# Antibody variants against a cysteinyl-tRNA ligase anticodon binding domain-containing protein

The target was a bacterial cysteinyl-tRNA ligase anticodon binding domain-containing protein, possibly just one domain of it.

Target sequence: MGQVLGLLPADYAELEEKGGGDLDALMQILIDIRNKLRKEKQFALADEIRDRLKQAGIELKDTPQGTEWKLV

Starting antibody Fv, numbered sequentially along each chain: VH: QVQLQQWGAGLLKPSETLSLTCGVYGESLSGSSFSWVRQPPGKRLEWIGEINDSGNTKYHPSLKSRVTISLDMSKNQFSLNLTSVTAADTAVYFCARLHYIIDPHLGPWGQGTLVTVSS VL: DIQMTQSPSFVSASVGDRVTITCRASQGISKYLAWYQQKPGKAPKLVIYAASNLQSGVPSRFSGSGSGTEFTLTISSLQPEDFATYYCQHYTKIPSFGQGTKLEIK

The two are predicted to dock like this:
């Protein structure tokens, strides 16, 4: 067991989870707003949200079960 | 595939209420909005209003005071009521779908119902 | 409200001709424009959606292009069954239709 559990693996995982958690909340807000725009047929504004997110390194995927996102 | 079939009475007297129903077959109503469109004789198509899968409606401002669109999720149906009809409401009435969840796309339309308001 | 203007209002053409119909929106509608074919006594039939996507079952001689405010429908080689009235429609916010283009046999 050569790993340092408290310094690198745990700290790295904790940093990833914290950053991912904050980003998860922000992304849910953006996805909810985008879904409302699409329901109201403001498709061009919804596309702008998707396009600007992609420019920022975030890709959206629309599925029948909802919109997913990932870092690219 | 999704199919729309429509029905209702086609001959009305002035002041009566136009009532049409559209049945949606082959897919869930989720992720779609449903509209009514009419075409007066020799004129362009005119959007009347819509209802989305959450039951929220939007109506053309010129008809808003007389129009009601309703959704029955249990029957996969939506309806049009237009009150206080006059000869100006004579038209072929169509129902139509817009799916907005994946890439927004149209289709299909109902077969149309000629509604004649006697003078 | 977004106004849709079609041109021409009328086309006289022969079988085999190439026909282009245009549609202009008074405000930008991105790609969210449809083209319909309508024959007398029938419901409109969707030909193109999202400016350029061919509806399933529509012959490949039909094509659409454009974005923003200017759009075209092209039929590359007219067939007898293509003589009809064609409408454009935007489907953002409050939808509206063009006045139609009647395509008749010369």
């Amino acid at each position: 067991m050569g790993q340092v559990l408290g310094l690198l693996p745990a700290d790295y995982a904790e940093l990833e989870e914290k950053g991912g958690g904050d980003l998860d909340a922000l992304m849910q807000i953006l996805i909810d707003i985008r879904n409302k725009l699409r329901k109201e047929k403001q498709f061009a504004l919804a596309d702008e949200i998707r396009d600007r997110l992609k420019q920022a390194g975030i890709e959206l995927k629309d599925t029948p079960q909802g919109t997913e996102w990932k870092l690219v | 595939q999704v199919q729309l079939q429509q029905w209702g009475a086609g001959l009305l007297k002035p002041s009566e209420t136009l009532s049409l129903t559209c049945g949606v077959y082959g897919e869930s109503l989720s992720g779609s909005s449903f509209s009514w469109v009419r075409q007066p004789p020799g004129k362009r198509l005119e959007w009347i209003g819509e209802i989305n899968d959450s039951g929220n409606t939007k109506y053309h401002p010129s008809l808003k005071s007389r129009v009601t669109i309703s959704l029955d999720m249990s029957k996969n149906q939506f309806s049009l009521n237009l009150t206080s009809v006059t000869a100006a409401d004579t038209a072929v009435y169509f129902c139509a779908r817009l799916h907005y969840i994946i890439d927004p796309h149209l289709g299909p339309w109902g077969q149309g119902t000629l509604v004649t308001v006697s003078s | 409200d977004i106004q849709m203007t079609q041109s021409p209002s009328f086309v006289s053409a022969s079988v085999g001709d190439r026909v282009t119909i245009t549609c202009r929106a008074s405000q930008g509608i991105s790609k969210y424009l449809a083209w319909y074919q309508q024959k007398p006594g029938k419901a409109p039939k969707l030909v193109i959606y999202a400016a350029s996507n061919l509806q399933s079952g529509v012959p490949s001689r039909f094509s659409g292009s454009g974005s923003g405010t200017e759009f075209t429908l092209t039929i590359s080689s007219l067939q007898p069954e293509d003589f009809a009235t064609y409408y454009c429609q935007h489907y953002t916010k409050i939808p509206s239709f063009g006045q139609g283009t009647k395509l008749e046999i010369k």

All structures were modelled, and their binding effects were predicted rather than measured.

1. Swapping heavy Gly31 to Phe, in CDR-H1, gave a predicted gain. Glycine had made no steady contact, whereas the ring lay against the target's Gln65 and Gly66, probably covering backbone that Gly66 leaves exposed. Heavy His99 also gained a hydrogen bond to the backbone of target Pro64, and heavy Ile101 picked up target Asn35 and Asp62. This variant became the template, the design on which further swaps were made.

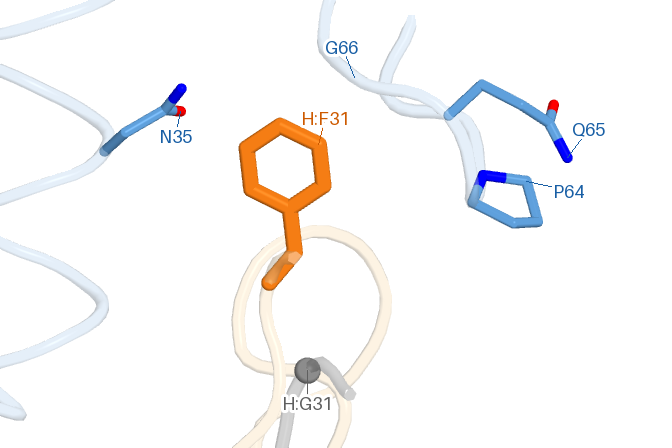
Heavy Gly31 to Phe beside target Pro64, Gln65 and Gly66, with the old side chain gray, the new one orange and target residues blue. Here and below, any dashes link polar atoms that lie close in one sampled model; some don't hold up in repeat predictions, and the text doesn't count them.

2. With heavy Tyr100 to Trp, in CDR-H3, predicted affinity fell sharply. Tyrosine had rested against target Arg38 and Lys39 while its backbone hydrogen-bonded to Arg38. The variant could not be placed reliably on the target, so a poor fit of the larger indole was only a guess. Tyrosine stayed.

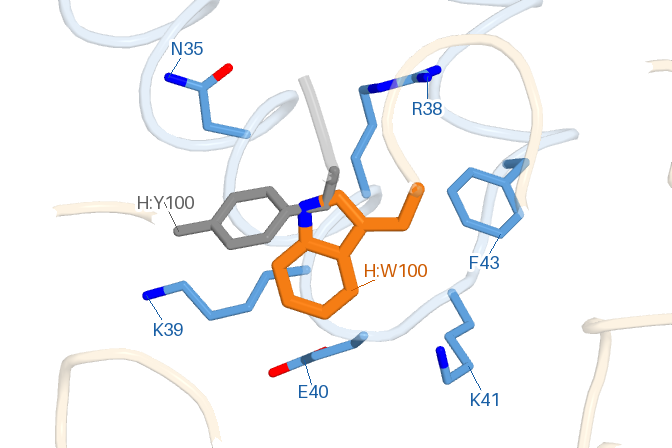
Heavy Tyr100 to Trp, overlaid on the template's pose, near target Arg38, Lys39 and Phe43.

3. Light Tyr32 to Gly, in CDR-L1, brought a large predicted loss. The tyrosine had packed against target Phe43 and Ala44 and hydrogen-bonded to their backbone and to Asp47. Glycine offers neither ring nor hydroxyl, which may be why no convincing complex emerged. The template was unchanged.

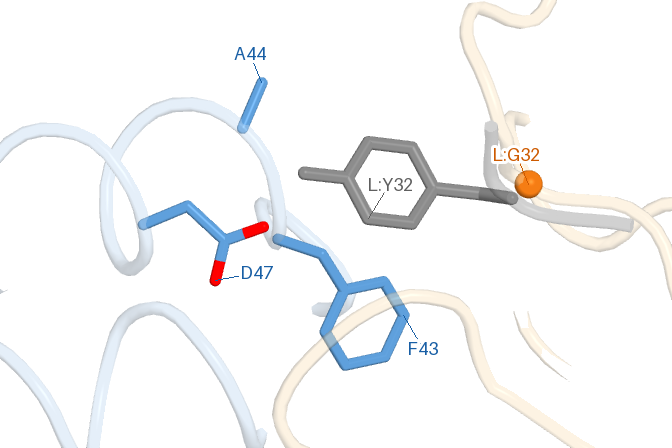
Light Tyr32 to Gly, overlaid on the template's pose, with target Phe43, Ala44 and Asp47.

4. Two CDR-H2 swaps, heavy Glu50 to Asp and heavy Ser54 to Ile, were together computed to be very unfavorable. Glu50 had formed a salt bridge with target Lys41, and Ser54 a hydrogen bond with target Lys39. Aspartate has a shorter reach and isoleucine lacks a hydroxyl, so either could have been responsible. The binding mode was uncertain, and both were dropped.

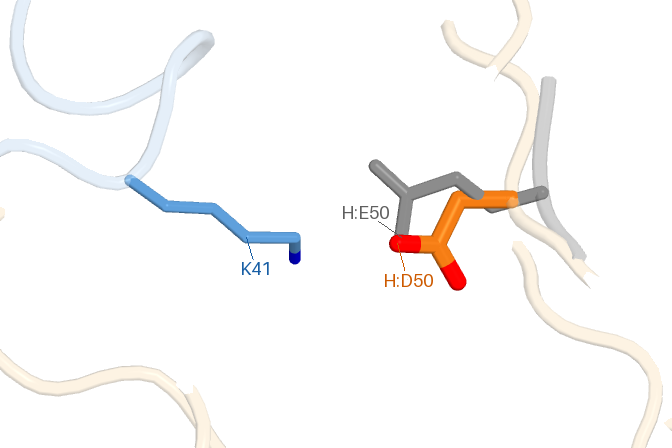
Heavy Glu50 to Asp, overlaid on the template's pose, with target Lys41.

5. Predicted binding was stronger with heavy Lys58 to Ile, in CDR-H2. The lysine had only grazed target Glu40 and Lys41, and isoleucine just brushed Lys41, but a salt bridge appeared between heavy Asp53 and target Lys39. Removing a positive charge near the target's lysines may have been the benefit. The swap joined the template.

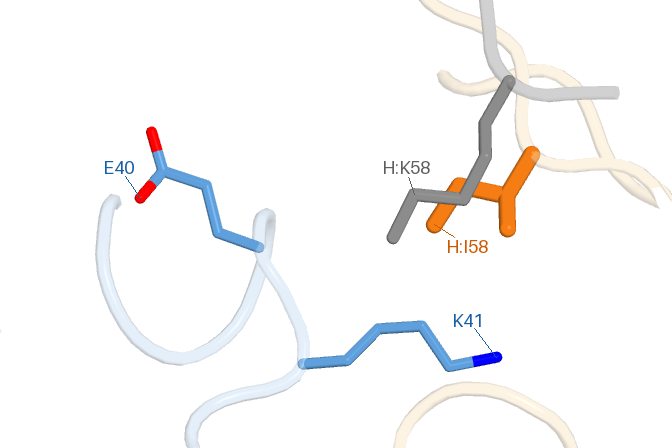
Heavy Lys58 to Ile near target Glu40 and Lys41.

6. Combining heavy Ser54 to Pro with heavy Tyr100 to Trp made predicted binding much weaker. Proline gave up the hydrogen bond to target Lys39. Tryptophan kept the tyrosine's contacts and reached target Asn35, while heavy Ile101 lost its hold there, perhaps displaced by the indole. Since tryptophan had been costly alone, the proline's share was unclear. Neither was kept.

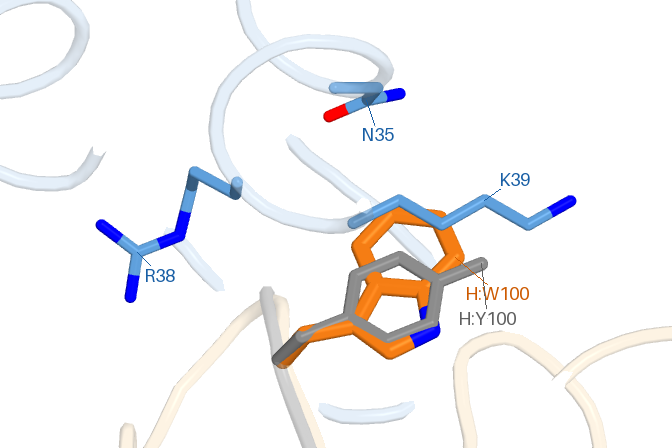
Heavy Tyr100 to Trp with target Asn35, Arg38 and Lys39.

7. Heavy Tyr100 to Ser also produced a large predicted loss, and no dependable placement on the target. Serine has a hydroxyl but cannot cover the long side chains of target Arg38 and Lys39. With both a larger and a smaller residue faring badly, tyrosine's shape seemed important, and it was retained.

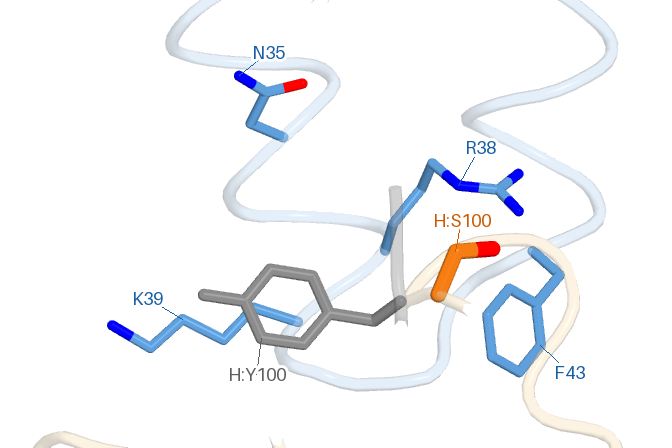
Heavy Tyr100 to Ser, overlaid on the template's pose, near target Arg38 and Lys39.

8. Light Tyr32 to Phe with light Pro95 to Asp left predicted affinity about level. Phenylalanine still packed on target Phe43 and Ala44 but lost the hydrogen bonds and the contact with Asp47. In CDR-L3, aspartate turned a glancing contact with target Lys41 into a salt bridge. A loss and a gain may have cancelled, though the pairing could not show that. The template stood.

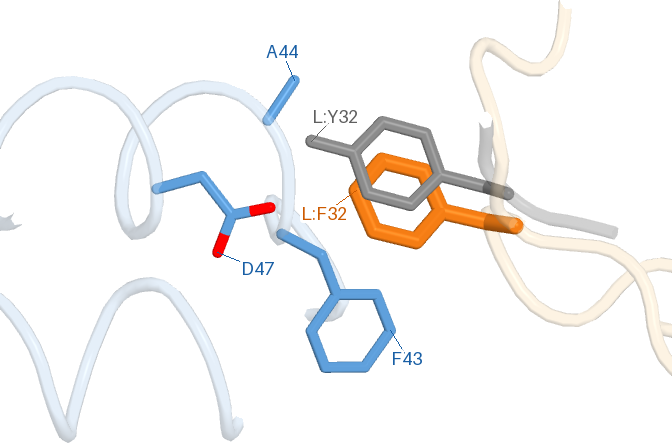
Light Tyr32 to Phe with target Phe43, Ala44 and Asp47.

9. Predicted affinity fell with light Tyr32 to Leu. Leucine kept the packing on target Phe43 and Ala44, without the hydrogen bonds or the Asp47 contact, and heavy Asn52 came away from target Lys39. The loss was smaller than with glycine, suggesting that hydrophobic bulk did part of the tyrosine's job. Leucine was set aside.

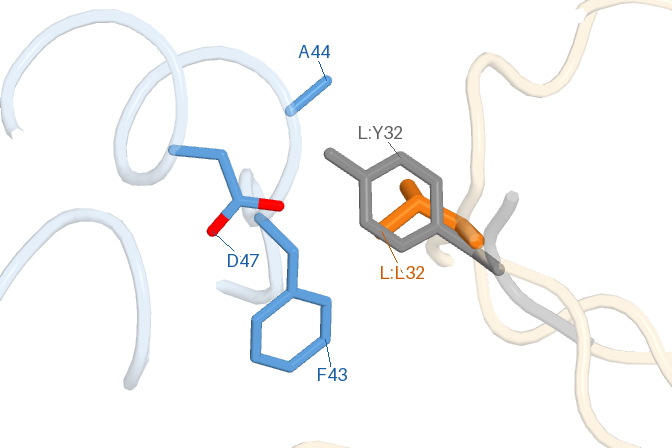
Light Tyr32 to Leu with target Phe43, Ala44 and Asp47.

10. Heavy Asp103 to Ser and heavy Pro104 to Asp, both in CDR-H3, were jointly computed to be favorable. Asp103 had scarcely met target Arg38, whereas Ser103 made a backbone hydrogen bond to it. Asp104 lay against target Phe43 as proline had, and light Tyr32 lost its bond to the Phe43 backbone. Removing the proline may have let the loop settle differently, but neither swap could be credited alone. Both entered the template.

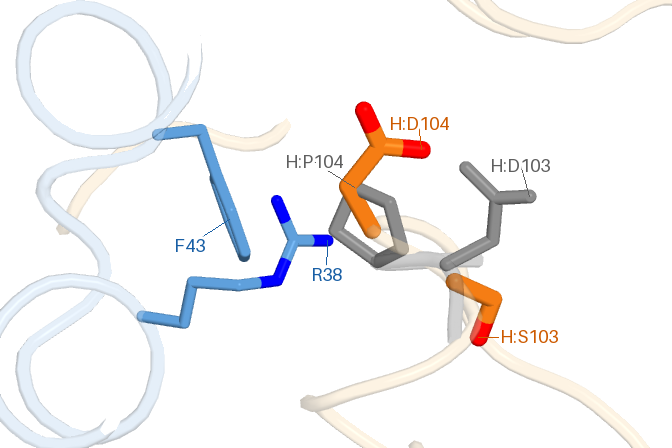
Heavy Asp103 to Ser and Pro104 to Asp with target Arg38 and Phe43.

11. Reverting heavy Phe31 to Gly caused a steep predicted loss. The packing on target Gln65 and Gly66 vanished, as did the heavy His99 bond to target Pro64 and the heavy Ile101 contact with target Asp62. Extra packing of heavy Glu50 on target Lys41 did not compensate. This largely mirrored the first variant, suggesting that the ring also steadied CDR-H3 against the target. Phe31 remained.

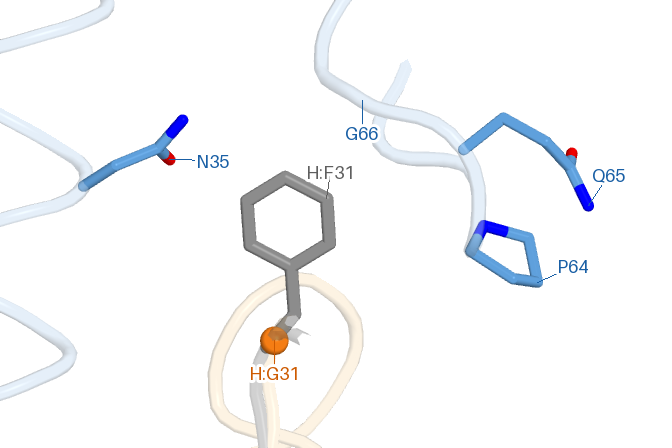
Heavy Phe31 to Gly beside target Pro64, Gln65 and Gly66.

12. When heavy Phe31 to Leu was paired with heavy Tyr100 to Asn, predicted binding was far weaker, and the complex could not be modelled with confidence. The pair removed one ring from target Gln65 and Gly66 and another from target Arg38 and Lys39. Given the sensitivity of heavy position 100, this said little about leucine itself. Both were discarded.

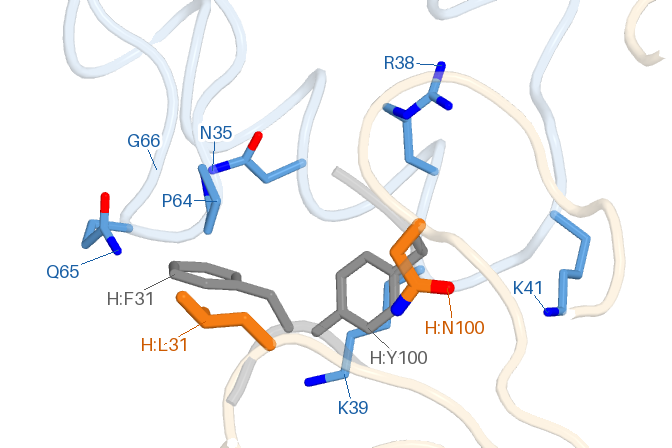
Heavy Phe31 to Leu and Tyr100 to Asn, overlaid on the template's pose, near target Arg38, Lys39, Gln65 and Gly66.

13. Heavy Ser33 to Trp, in CDR-H1, raised predicted affinity. Serine had hardly reached target Lys41, but tryptophan packed against it and hydrogen-bonded to the backbone of target Lys39. An indole probably suited this spot by offering a broad face for the lysine chain and an NH for a carbonyl. Light Tyr91 shifted its packing from target Phe43 to Lys41, and heavy Asp53 lost its salt bridge to Lys39. This variant became the template.

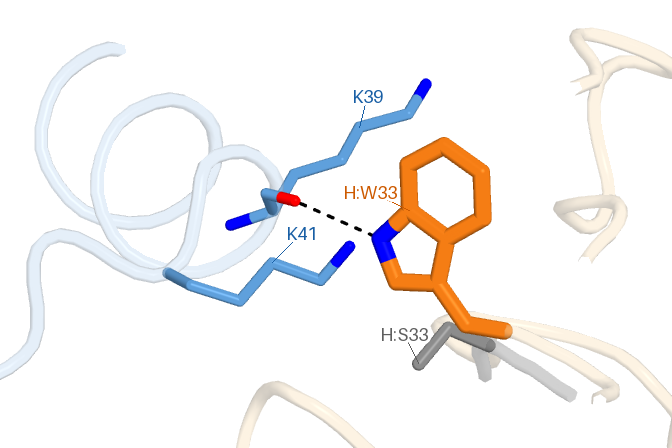
Heavy Ser33 to Trp with target Lys39 and Lys41.

14. Heavy Tyr100 to Met was computed to be strongly unfavorable and yielded no trustworthy pose. Methionine is sizeable and hydrophobic, but its flexible chain apparently could not replace the flat phenol against target Arg38 and Lys39. The template kept its tyrosine.

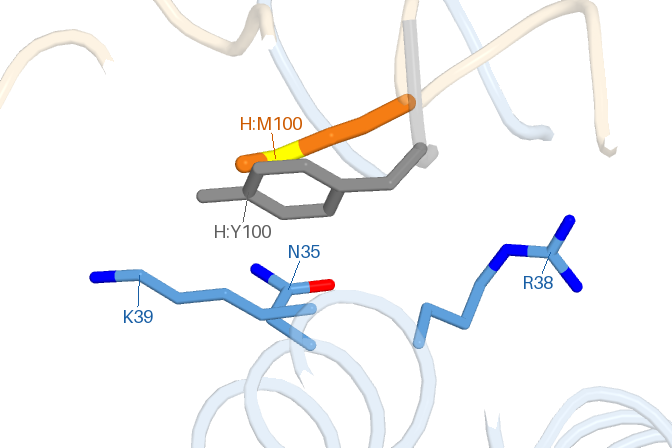
Heavy Tyr100 to Met, overlaid on the template's pose, with target Asn35, Arg38 and Lys39.

15. Shortening heavy Ile58 to Val made essentially no difference to predicted binding. The faint contact with target Lys41 disappeared, and light Tyr32 stopped packing on target Asp47. That fitted the idea that the earlier gain here came from removing lysine's charge more than from packing. Ile58 was left in place.

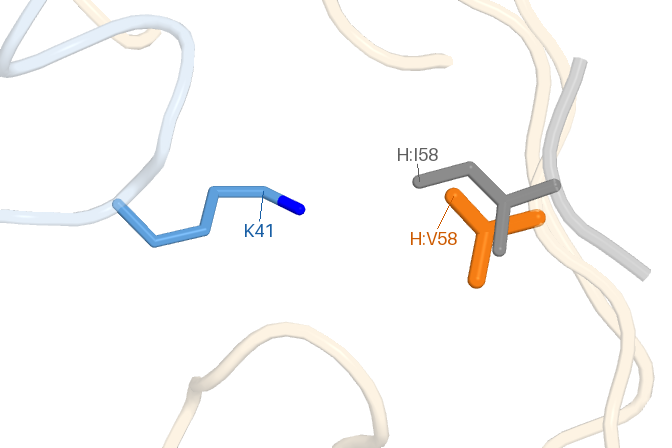
Heavy Ile58 to Val near target Lys41.

16. A predicted loss followed heavy Asp104 to Met. Both residues packed on target Phe43, so the contacts did not explain it, and a more hydrophobic partner for that ring brought no advantage. Asp104 was retained.

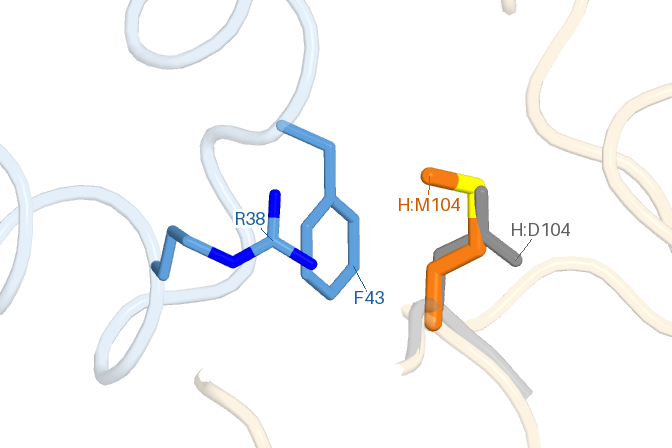
Heavy Asp104 to Met with target Arg38 and Phe43.

17. With heavy Ile101 to Thr, predicted affinity dropped markedly. Isoleucine had packed on target Asn35 and Asp62 and made a backbone hydrogen bond to target Arg38, while threonine touched only target Gly66. Heavy Leu98 and light Tyr91 both left target Lys41, and new light-chain contacts with target Phe43 and Ala44 did not make up for it. The smaller, polar residue probably anchored CDR-H3 less well, and it was not adopted.

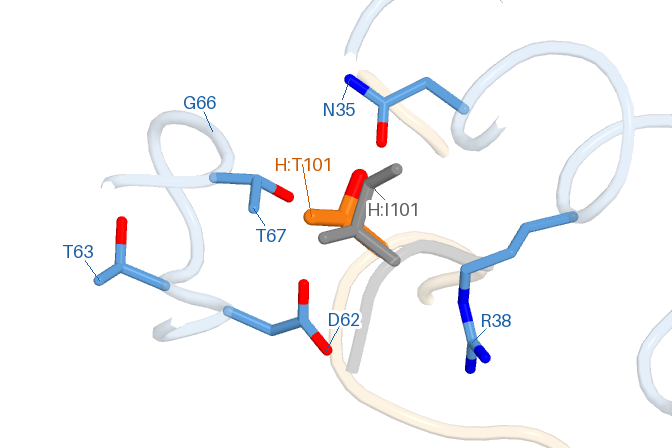
Heavy Ile101 to Thr among target Asn35, Arg38, Asp62 and Gly66.

The best design was variant 13, carrying heavy Gly31 to Phe, Ser33 to Trp, Lys58 to Ile, Asp103 to Ser and Pro104 to Asp, with the light chain unchanged. Its interface was modelled with confidence, and its predicted binding was much stronger than that of the starting antibody.

Final sequence: VH: QVQLQQWGAGLLKPSETLSLTCGVYGESLSFSWFSWVRQPPGKRLEWIGEINDSGNTIYHPSLKSRVTISLDMSKNQFSLNLTSVTAADTAVYFCARLHYIISDHLGPWGQGTLVTVSS VL: DIQMTQSPSFVSASVGDRVTITCRASQGISKYLAWYQQKPGKAPKLVIYAASNLQSGVPSRFSGSGSGTEFTLTISSLQPEDFATYYCQHYTKIPSFGQGTKLEIK

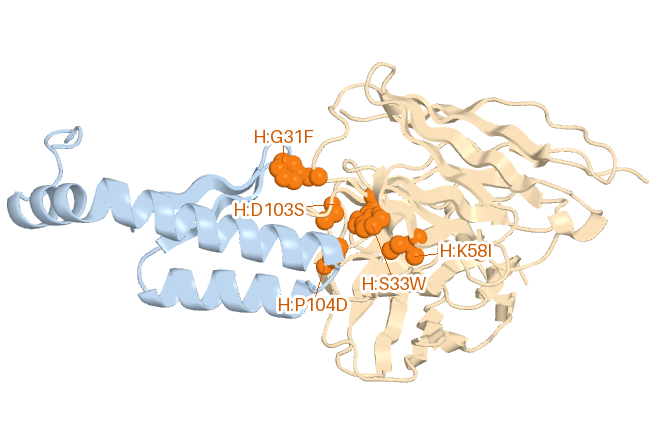
The whole final complex, with the target pale blue, the antibody pale orange and the side chains that differ from the start as orange spheres.

Against this target, the predictions favored aromatic side chains at four places: heavy Phe31 on target Gln65 and Gly66, heavy Trp33 on target Lys41, heavy Tyr100 on target Arg38 and Lys39, and light Tyr32 on target Phe43, Ala44 and Asp47. In CDR-H3 they favored hydrophobic Ile101 against target Asn35 and Asp62, and the Ser103 and Asp104 pair, with backbone hydrogen bonds to target Arg38 from positions 100, 101 and 103. Heavy position 58 did better with isoleucine or valine than with lysine. Heavy Glu50 and Ser54 supplied polar partners for the target's lysines and looked worth keeping, although neither was tested alone.

The predictions argued against every replacement tried for heavy Tyr100, and against glycine at heavy 31, threonine at heavy 101, methionine at heavy 104, and glycine or leucine at light 32.